# Mutations in a minibinder against a Streptomyces cold-shock protein

The starting design is an 81-residue minibinder that lays two helices across the strands and neighbouring loops of its target, a Streptomyces cold-shock protein. All structures and changes in binding are computed, and none has been checked by experiment.

Target: MATGTVKWFDAEKGFGLISPDDGGPDVYAHRSAVNTGGLGVFGENVRVDYHLIVGVRGPTAANITVVV

Starting design: DVEFIKEMLKDLEDSAPKAVSRGQGEGFESMINFHENLAKFEKKNNPEDAKEVDKLLKRIEKLKKRHKKLVAEHRAKLLSQ

From the binder's first helix, Phe4 and Met8 rest against target Tyr28, Leu12 meets target Phe15, and Asp11 and Asp14 form salt bridges with target Lys13. From the second, Gln24 and Phe28 touch target Trp8, while Met31 and Phe34 cover the aromatic and aliphatic surface around target Leu17. Each trial mutates the best design so far, called the parent sequence.

## Asp11→Asn and His35→Ala

Scoring this pair suggests better binding. Asn11 gives up the salt bridge to target Lys13 but stays against that lysine and target Phe15, where a neutral amide may sit more comfortably. Position 35 has no stable target contact before or after. Binder Asp1 gains contact with target Val56 and Arg57, and binder Leu12 with target Trp8. Neither mutation can be credited alone, and both are carried forward.

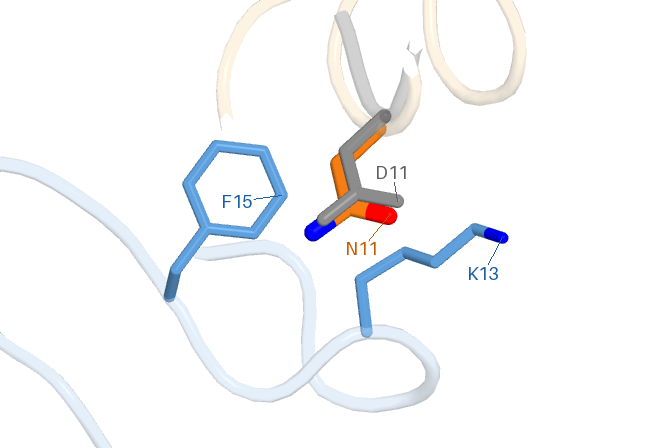
Asp11→Asn beside target Lys13 and Phe15, with the old side chain gray, the new one orange and target residues blue. Each close-up shows one of several predicted models, with close polar atoms joined by dashes; some don't hold up in repeat predictions, and the text doesn't count them.

## Phe4→Met

Phe4→Met is predicted to impair binding greatly. Methionine still reaches target Tyr28 and Arg57, although binder Asp1 loses target Val56. A flat ring probably fits against the tyrosine and arginine better than a flexible chain does.

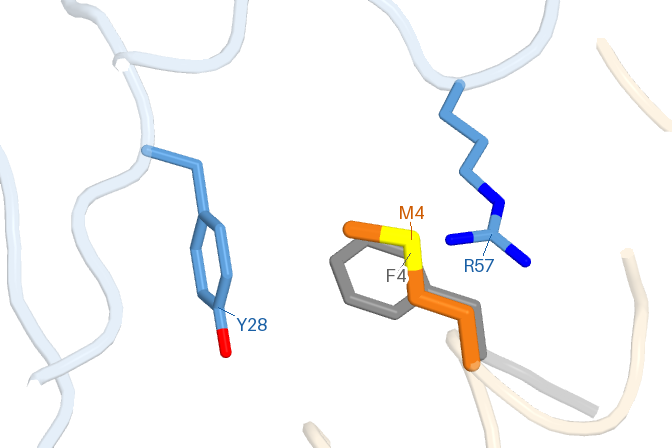
Phe4→Met with target Tyr28 and Arg57.

## Met31→Phe and Lys44→Arg

Next to the parent sequence, this variant is predicted to bind worse. Phe31 keeps methionine's contacts with target Trp8, Phe15, Gly16, Leu17 and Tyr28, and binder position 44 stays off the interface. Binder Gln24 gains contact with target Glu44, but binder Leu12 loses target Trp8, perhaps because the rigid ring disturbs its neighbours.

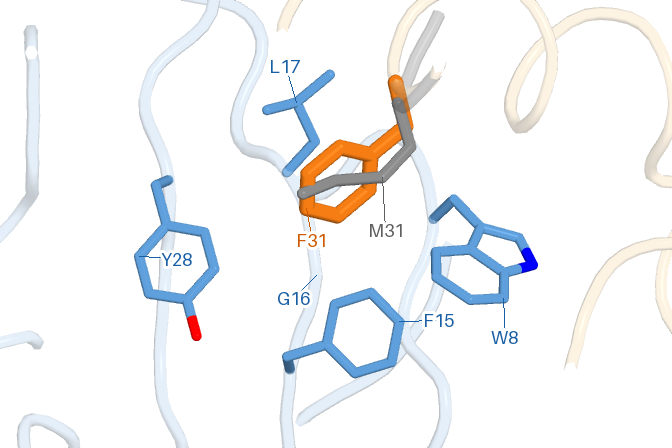
Met31→Phe among target Trp8, Phe15, Gly16, Leu17 and Tyr28.

## Phe41→Arg

Phe41→Arg is likely to be neutral for binding. Unlike the phenylalanine, the arginine reaches the target, hydrogen-bonding to the backbone of its Gly55. Binder Asp1 loses close contact with target Val56 and Arg57, which may cancel the gain. The parent sequence stays.

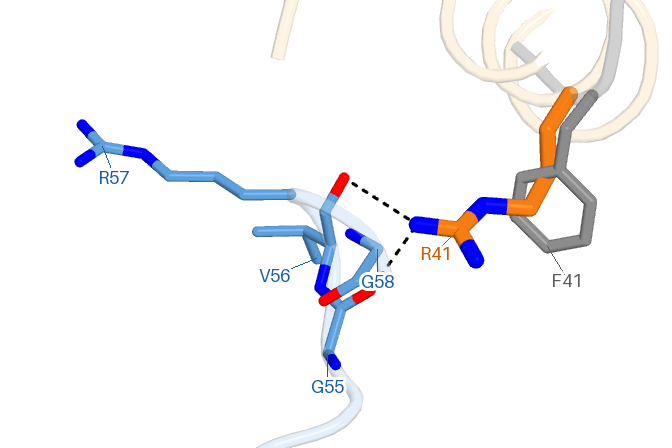
Phe41→Arg near the target segment from Gly55 to Gly58.

## Lys44→Arg

The Lys44→Arg variant will presumably bind on par with the parent sequence, and it is not kept. Neither side chain holds a target contact. This points to Phe31 as the liability in the earlier pair.

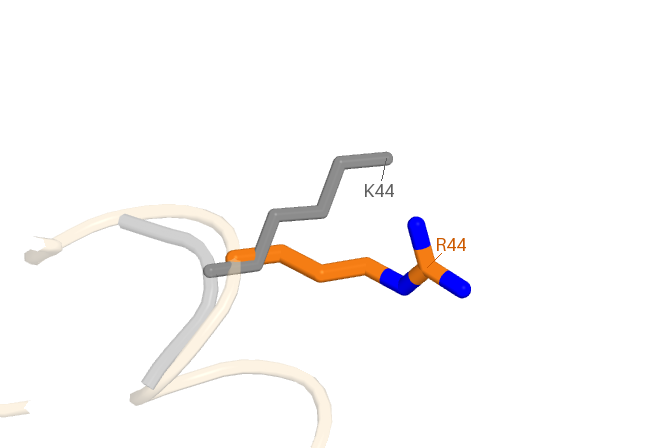
Lys44→Arg, with no target residue close enough to be drawn.

## Arg22→Met

Scoring Arg22→Met suggests essentially unchanged binding. The arginine, on the first helix, only grazes target Glu12, and methionine makes no lasting contact. This peripheral charge appears to contribute little, and the parent sequence stays.

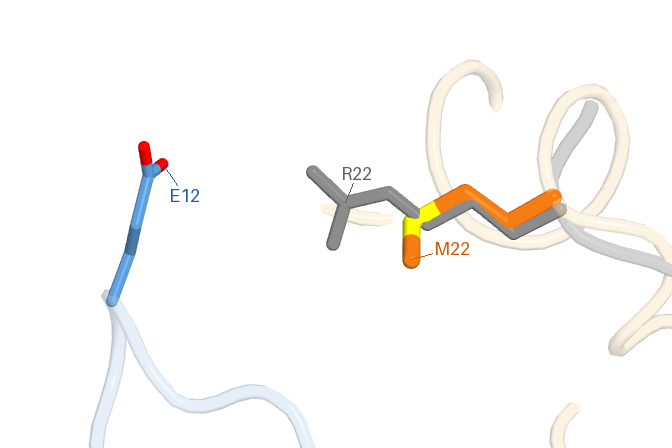
Arg22→Met near target Glu12.

## Leu12→Val and Met31→Phe

Together, these mutations are predicted to impair binding. The shorter Val12 loses target Trp8 and only brushes target Phe15. Phe31 keeps most of methionine's partners but misses target Tyr28, and binder Asp1 loosens against target Arg57. In this parent sequence, the pair seems to cover the aromatic surface less completely.

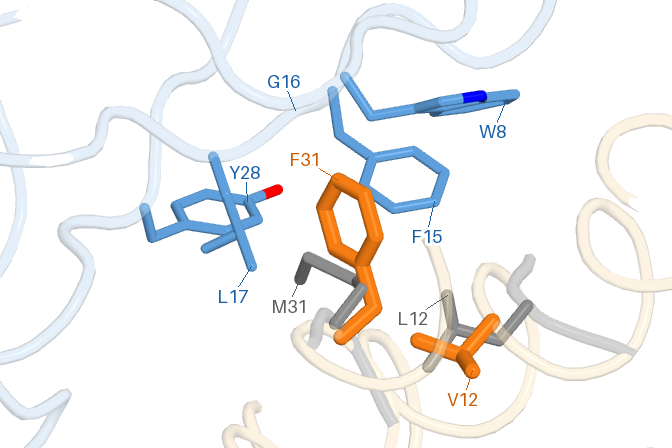
Leu12→Val and Met31→Phe with target Trp8, Phe15, Gly16, Leu17 and Tyr28.

## Asp1→Tyr and Phe34→Tyr

Compared with the parent sequence, this variant is predicted to bind far worse. Tyr1 trades the salt bridge with target Arg57 for hydrogen bonds to the target backbone from Val56 to Gly58. Tyr34 bonds to the backbone of target Arg57 and Pro59 but no longer lies against the proline. The new bonds may not repay the lost charge pair and nonpolar contact.

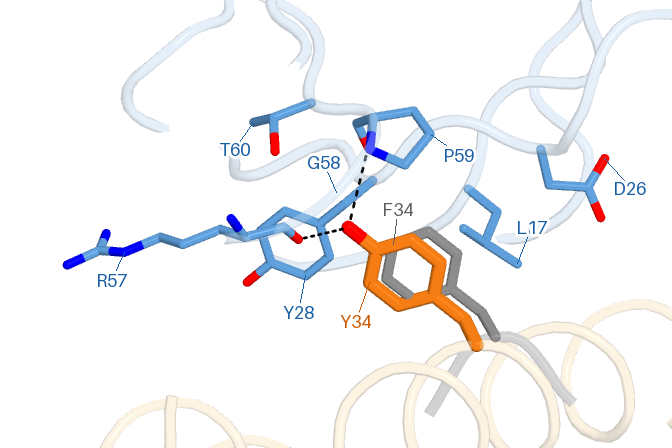
Phe34→Tyr with target Leu17, Tyr28, Arg57, Pro59 and their neighbours.

## Leu12→Lys and Gln24→His

This pair is likely to be highly detrimental to binding. No reliable bound arrangement emerges, so the new contacts are unknown. In the parent sequence, both residues touch target Trp8, and Leu12 also meets target Phe15. Placing a charge against these rings is plausibly costly, though the histidine may contribute.

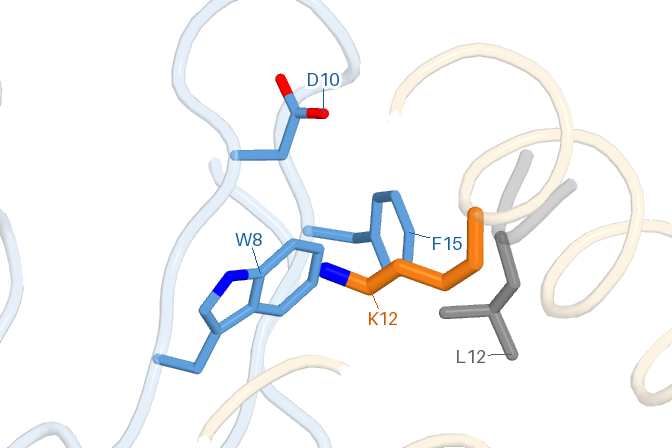
Leu12→Lys, laid onto the parent sequence's pose, with target Trp8, Asp10 and Phe15.

## Phe4→Tyr and Phe34→Asn

This variant will presumably bind much more weakly than the parent sequence, and its placement on the target is uncertain. A small polar asparagine seems a poor substitute for the ring covering target Leu17, Tyr28 and Pro59. The effect of the added hydroxyl at position 4 cannot be separated out.

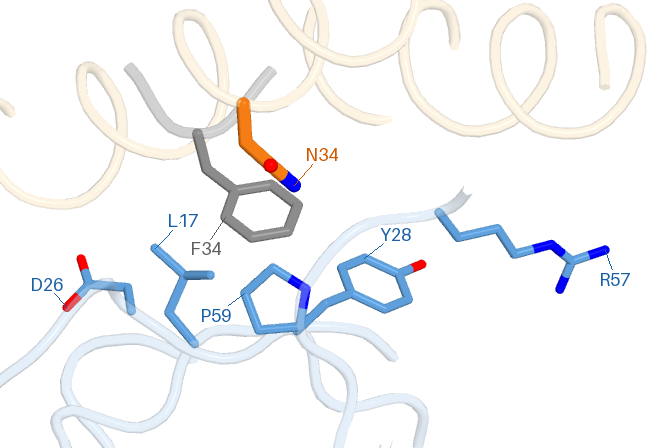
Phe34→Asn with target Leu17, Asp26, Tyr28, Arg57 and Pro59.

## Phe28→Val

Scoring Phe28→Val suggests better binding. Valine keeps the contact with target Trp8 using less bulk. Binder Ser15 now reaches target Phe15, while binder Lys18 loses its salt bridge to target Asp10. The smaller side chain may let the helices settle more closely around the tryptophan. Val28 is carried forward.

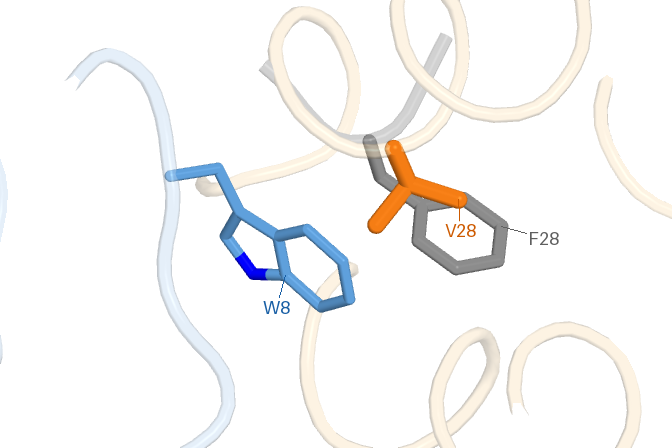
Phe28→Val against target Trp8.

## Ser30→Tyr and Phe34→Trp

This pair is predicted to impair binding severely, and it yields no dependable pose. It replaces the serine that hydrogen-bonds to target Lys7 and enlarges the ring beside target Leu17, Tyr28 and Pro59. Crowding at either site could be responsible.

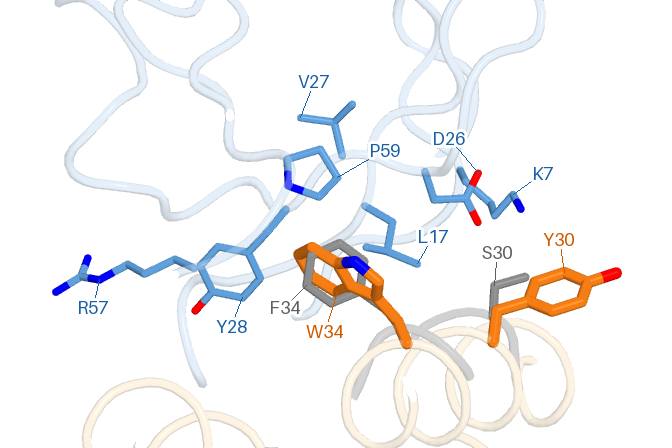
Ser30→Tyr and Phe34→Trp with target Lys7, Leu17, Tyr28, Pro59 and their neighbours.

## Leu12→Ile and Phe34→Val

Next to the parent sequence, this variant is predicted to bind far worse. Ile12 loses target Trp8 and scarcely reaches target Phe15. Val34 loses target Tyr28 and Pro59 and only skims target Leu17 and Asp26. Binder Asp1 and Leu38 also lose interactions with target Arg57. Hydrophobic character is apparently not enough without the shape to span this surface.

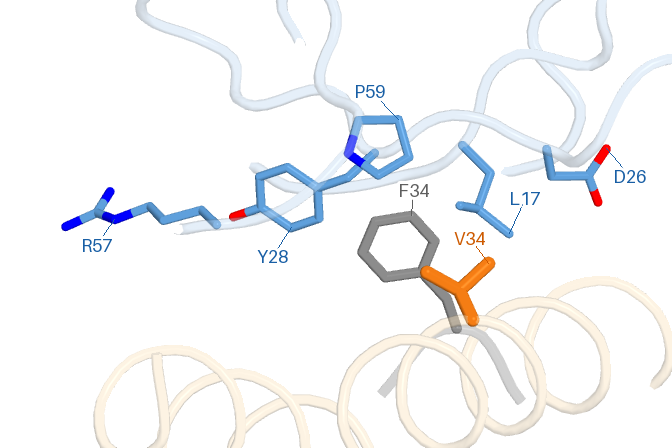
Phe34→Val with target Leu17, Asp26, Tyr28, Arg57 and Pro59.

## Phe4→Asp

Phe4→Asp is likely to be highly detrimental to binding. Aspartate gains a salt bridge with target Arg57 but loses target Tyr28. Taken with the methionine result, this suggests that the aromatic ring matters more here than charge pairing or hydrophobicity alone.

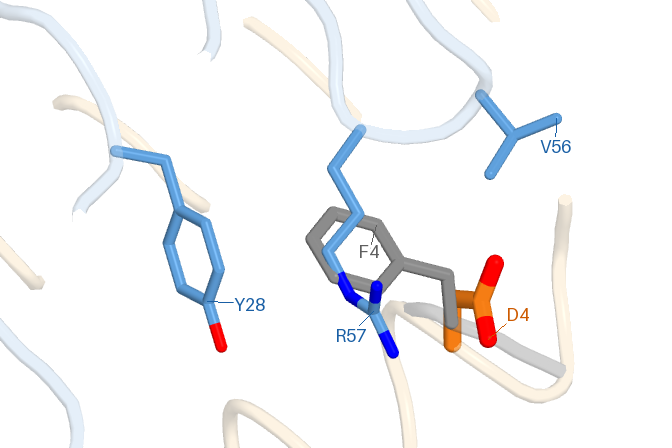
Phe4→Asp with target Tyr28, Val56 and Arg57.

## Asn11→Gln and Gln24→Ile

This variant will presumably bind much more weakly than the parent sequence, and no trustworthy pose is found. Isoleucine cannot make Gln24's hydrogen bond to target Trp8, and Gln11 lengthens the side chain beside target Lys13 and Phe15. Either could unsettle the fit.

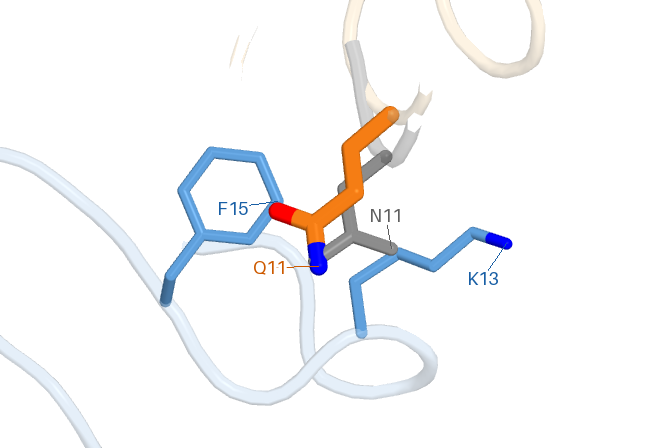
Asn11→Gln with target Lys13 and Phe15.

## Asp1→Ile and Ala19→Ser

Scoring this pair suggests much poorer binding. Ile1 still touches target Arg57 but loses the salt bridge and the contact with target Val56. Ser19 gains a hydrogen bond to target Trp8, while binder Gln24 switches its bond from that tryptophan to target Glu44. The serine may thus only displace an existing bond, leaving the lost charge pair uncompensated.

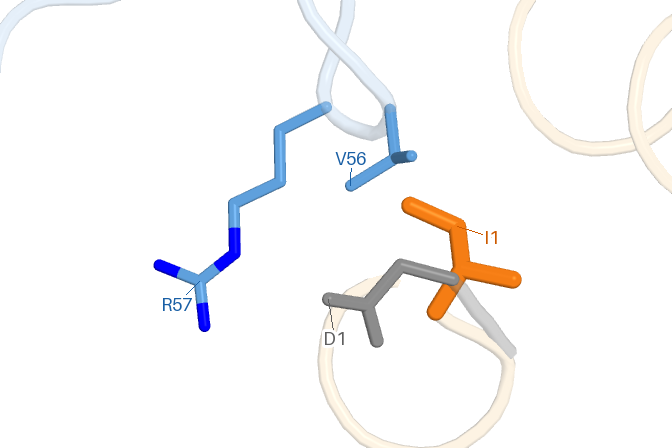
Asp1→Ile with target Val56 and Arg57.

## Leu12→Val and Met31→Phe with Val28 present

In the current parent sequence, this pair is predicted to improve binding. Val12 again gives up target Trp8 but now sits firmly against target Phe15. Phe31 keeps all of methionine's partners, including target Tyr28. Only Phe28→Val distinguishes this trial from the earlier one with the same pair, so the smaller residue, about a helical turn away, may make room for the new ring. Both mutations are carried forward.

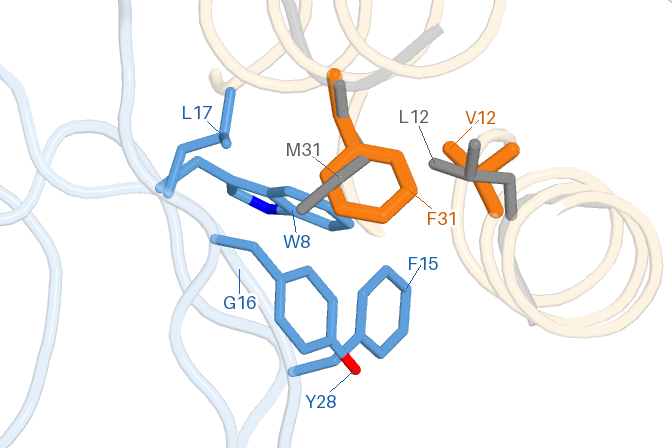
Leu12→Val and Met31→Phe with target Trp8, Phe15, Gly16, Leu17 and Tyr28.

## Asn11→Val and Asp14→Gln

Relative to the parent sequence, this variant is predicted to bind far worse. Val11 adds contact with target Trp8, and Gln14 replaces the salt bridge to target Lys13 with a hydrogen bond. Binder Met8 moves from target Tyr28 to Phe15, which binder Val12 and Ser15 no longer touch. The first helix appears to shift, and target Lys13 has lost its acidic partner.

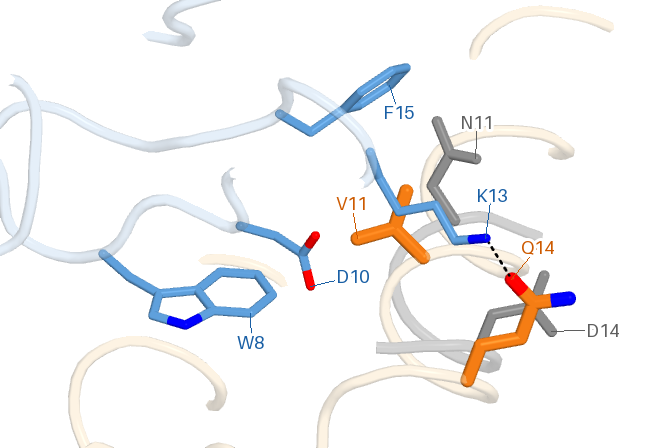
Asn11→Val and Asp14→Gln with target Trp8, Asp10, Lys13 and Phe15.

## The final design and what the target favors

The best design carries Asp11→Asn, Leu12→Val, Phe28→Val, Met31→Phe and His35→Ala. It is predicted to bind far better than the starting design, with a confidently modelled interface.

Final design: DVEFIKEMLKNVEDSAPKAVSRGQGEGVESFINFAENLAKFEKKNNPEDAKEVDKLLKRIEKLKKRHKKLVAEHRAKLLSQ

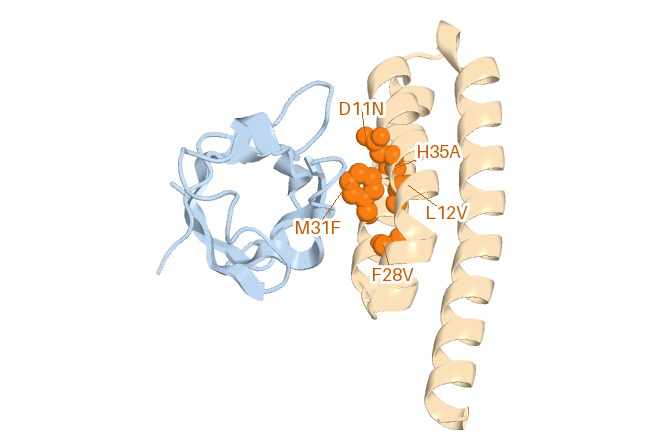
The final complex, with the target pale blue, the binder pale orange and side chains that differ from the start as orange spheres.

The predictions favor close nonpolar coverage of target Trp8, Phe15, Leu17 and Tyr28. Binder Phe4 suits target Tyr28 and Arg57, and binder Phe34 suits target Leu17, Tyr28 and Pro59. Every variant replacing either ring fares much worse, although position 34 is never changed alone. Binder Phe31 is favored at the centre when accompanied by compact valines at positions 12 and 28.

Around this core, the favored design pairs binder Asp1 with target Arg57 and binder Asp14 with target Lys13, with a neutral Asn11 alongside. Binder Gln24 hydrogen-bonds to target Trp8 and Glu44, and binder Ser30 to target Lys7. Support for these polar positions comes from paired mutations and is less certain. Binder positions 22, 41 and 44 tolerate the changes tried. The predictions argue against placing charge on the aromatic surface, bulky rings at both binder positions 28 and 31, and trading core packing or the Asp1 and Asp14 salt bridges for extra hydrogen bonds.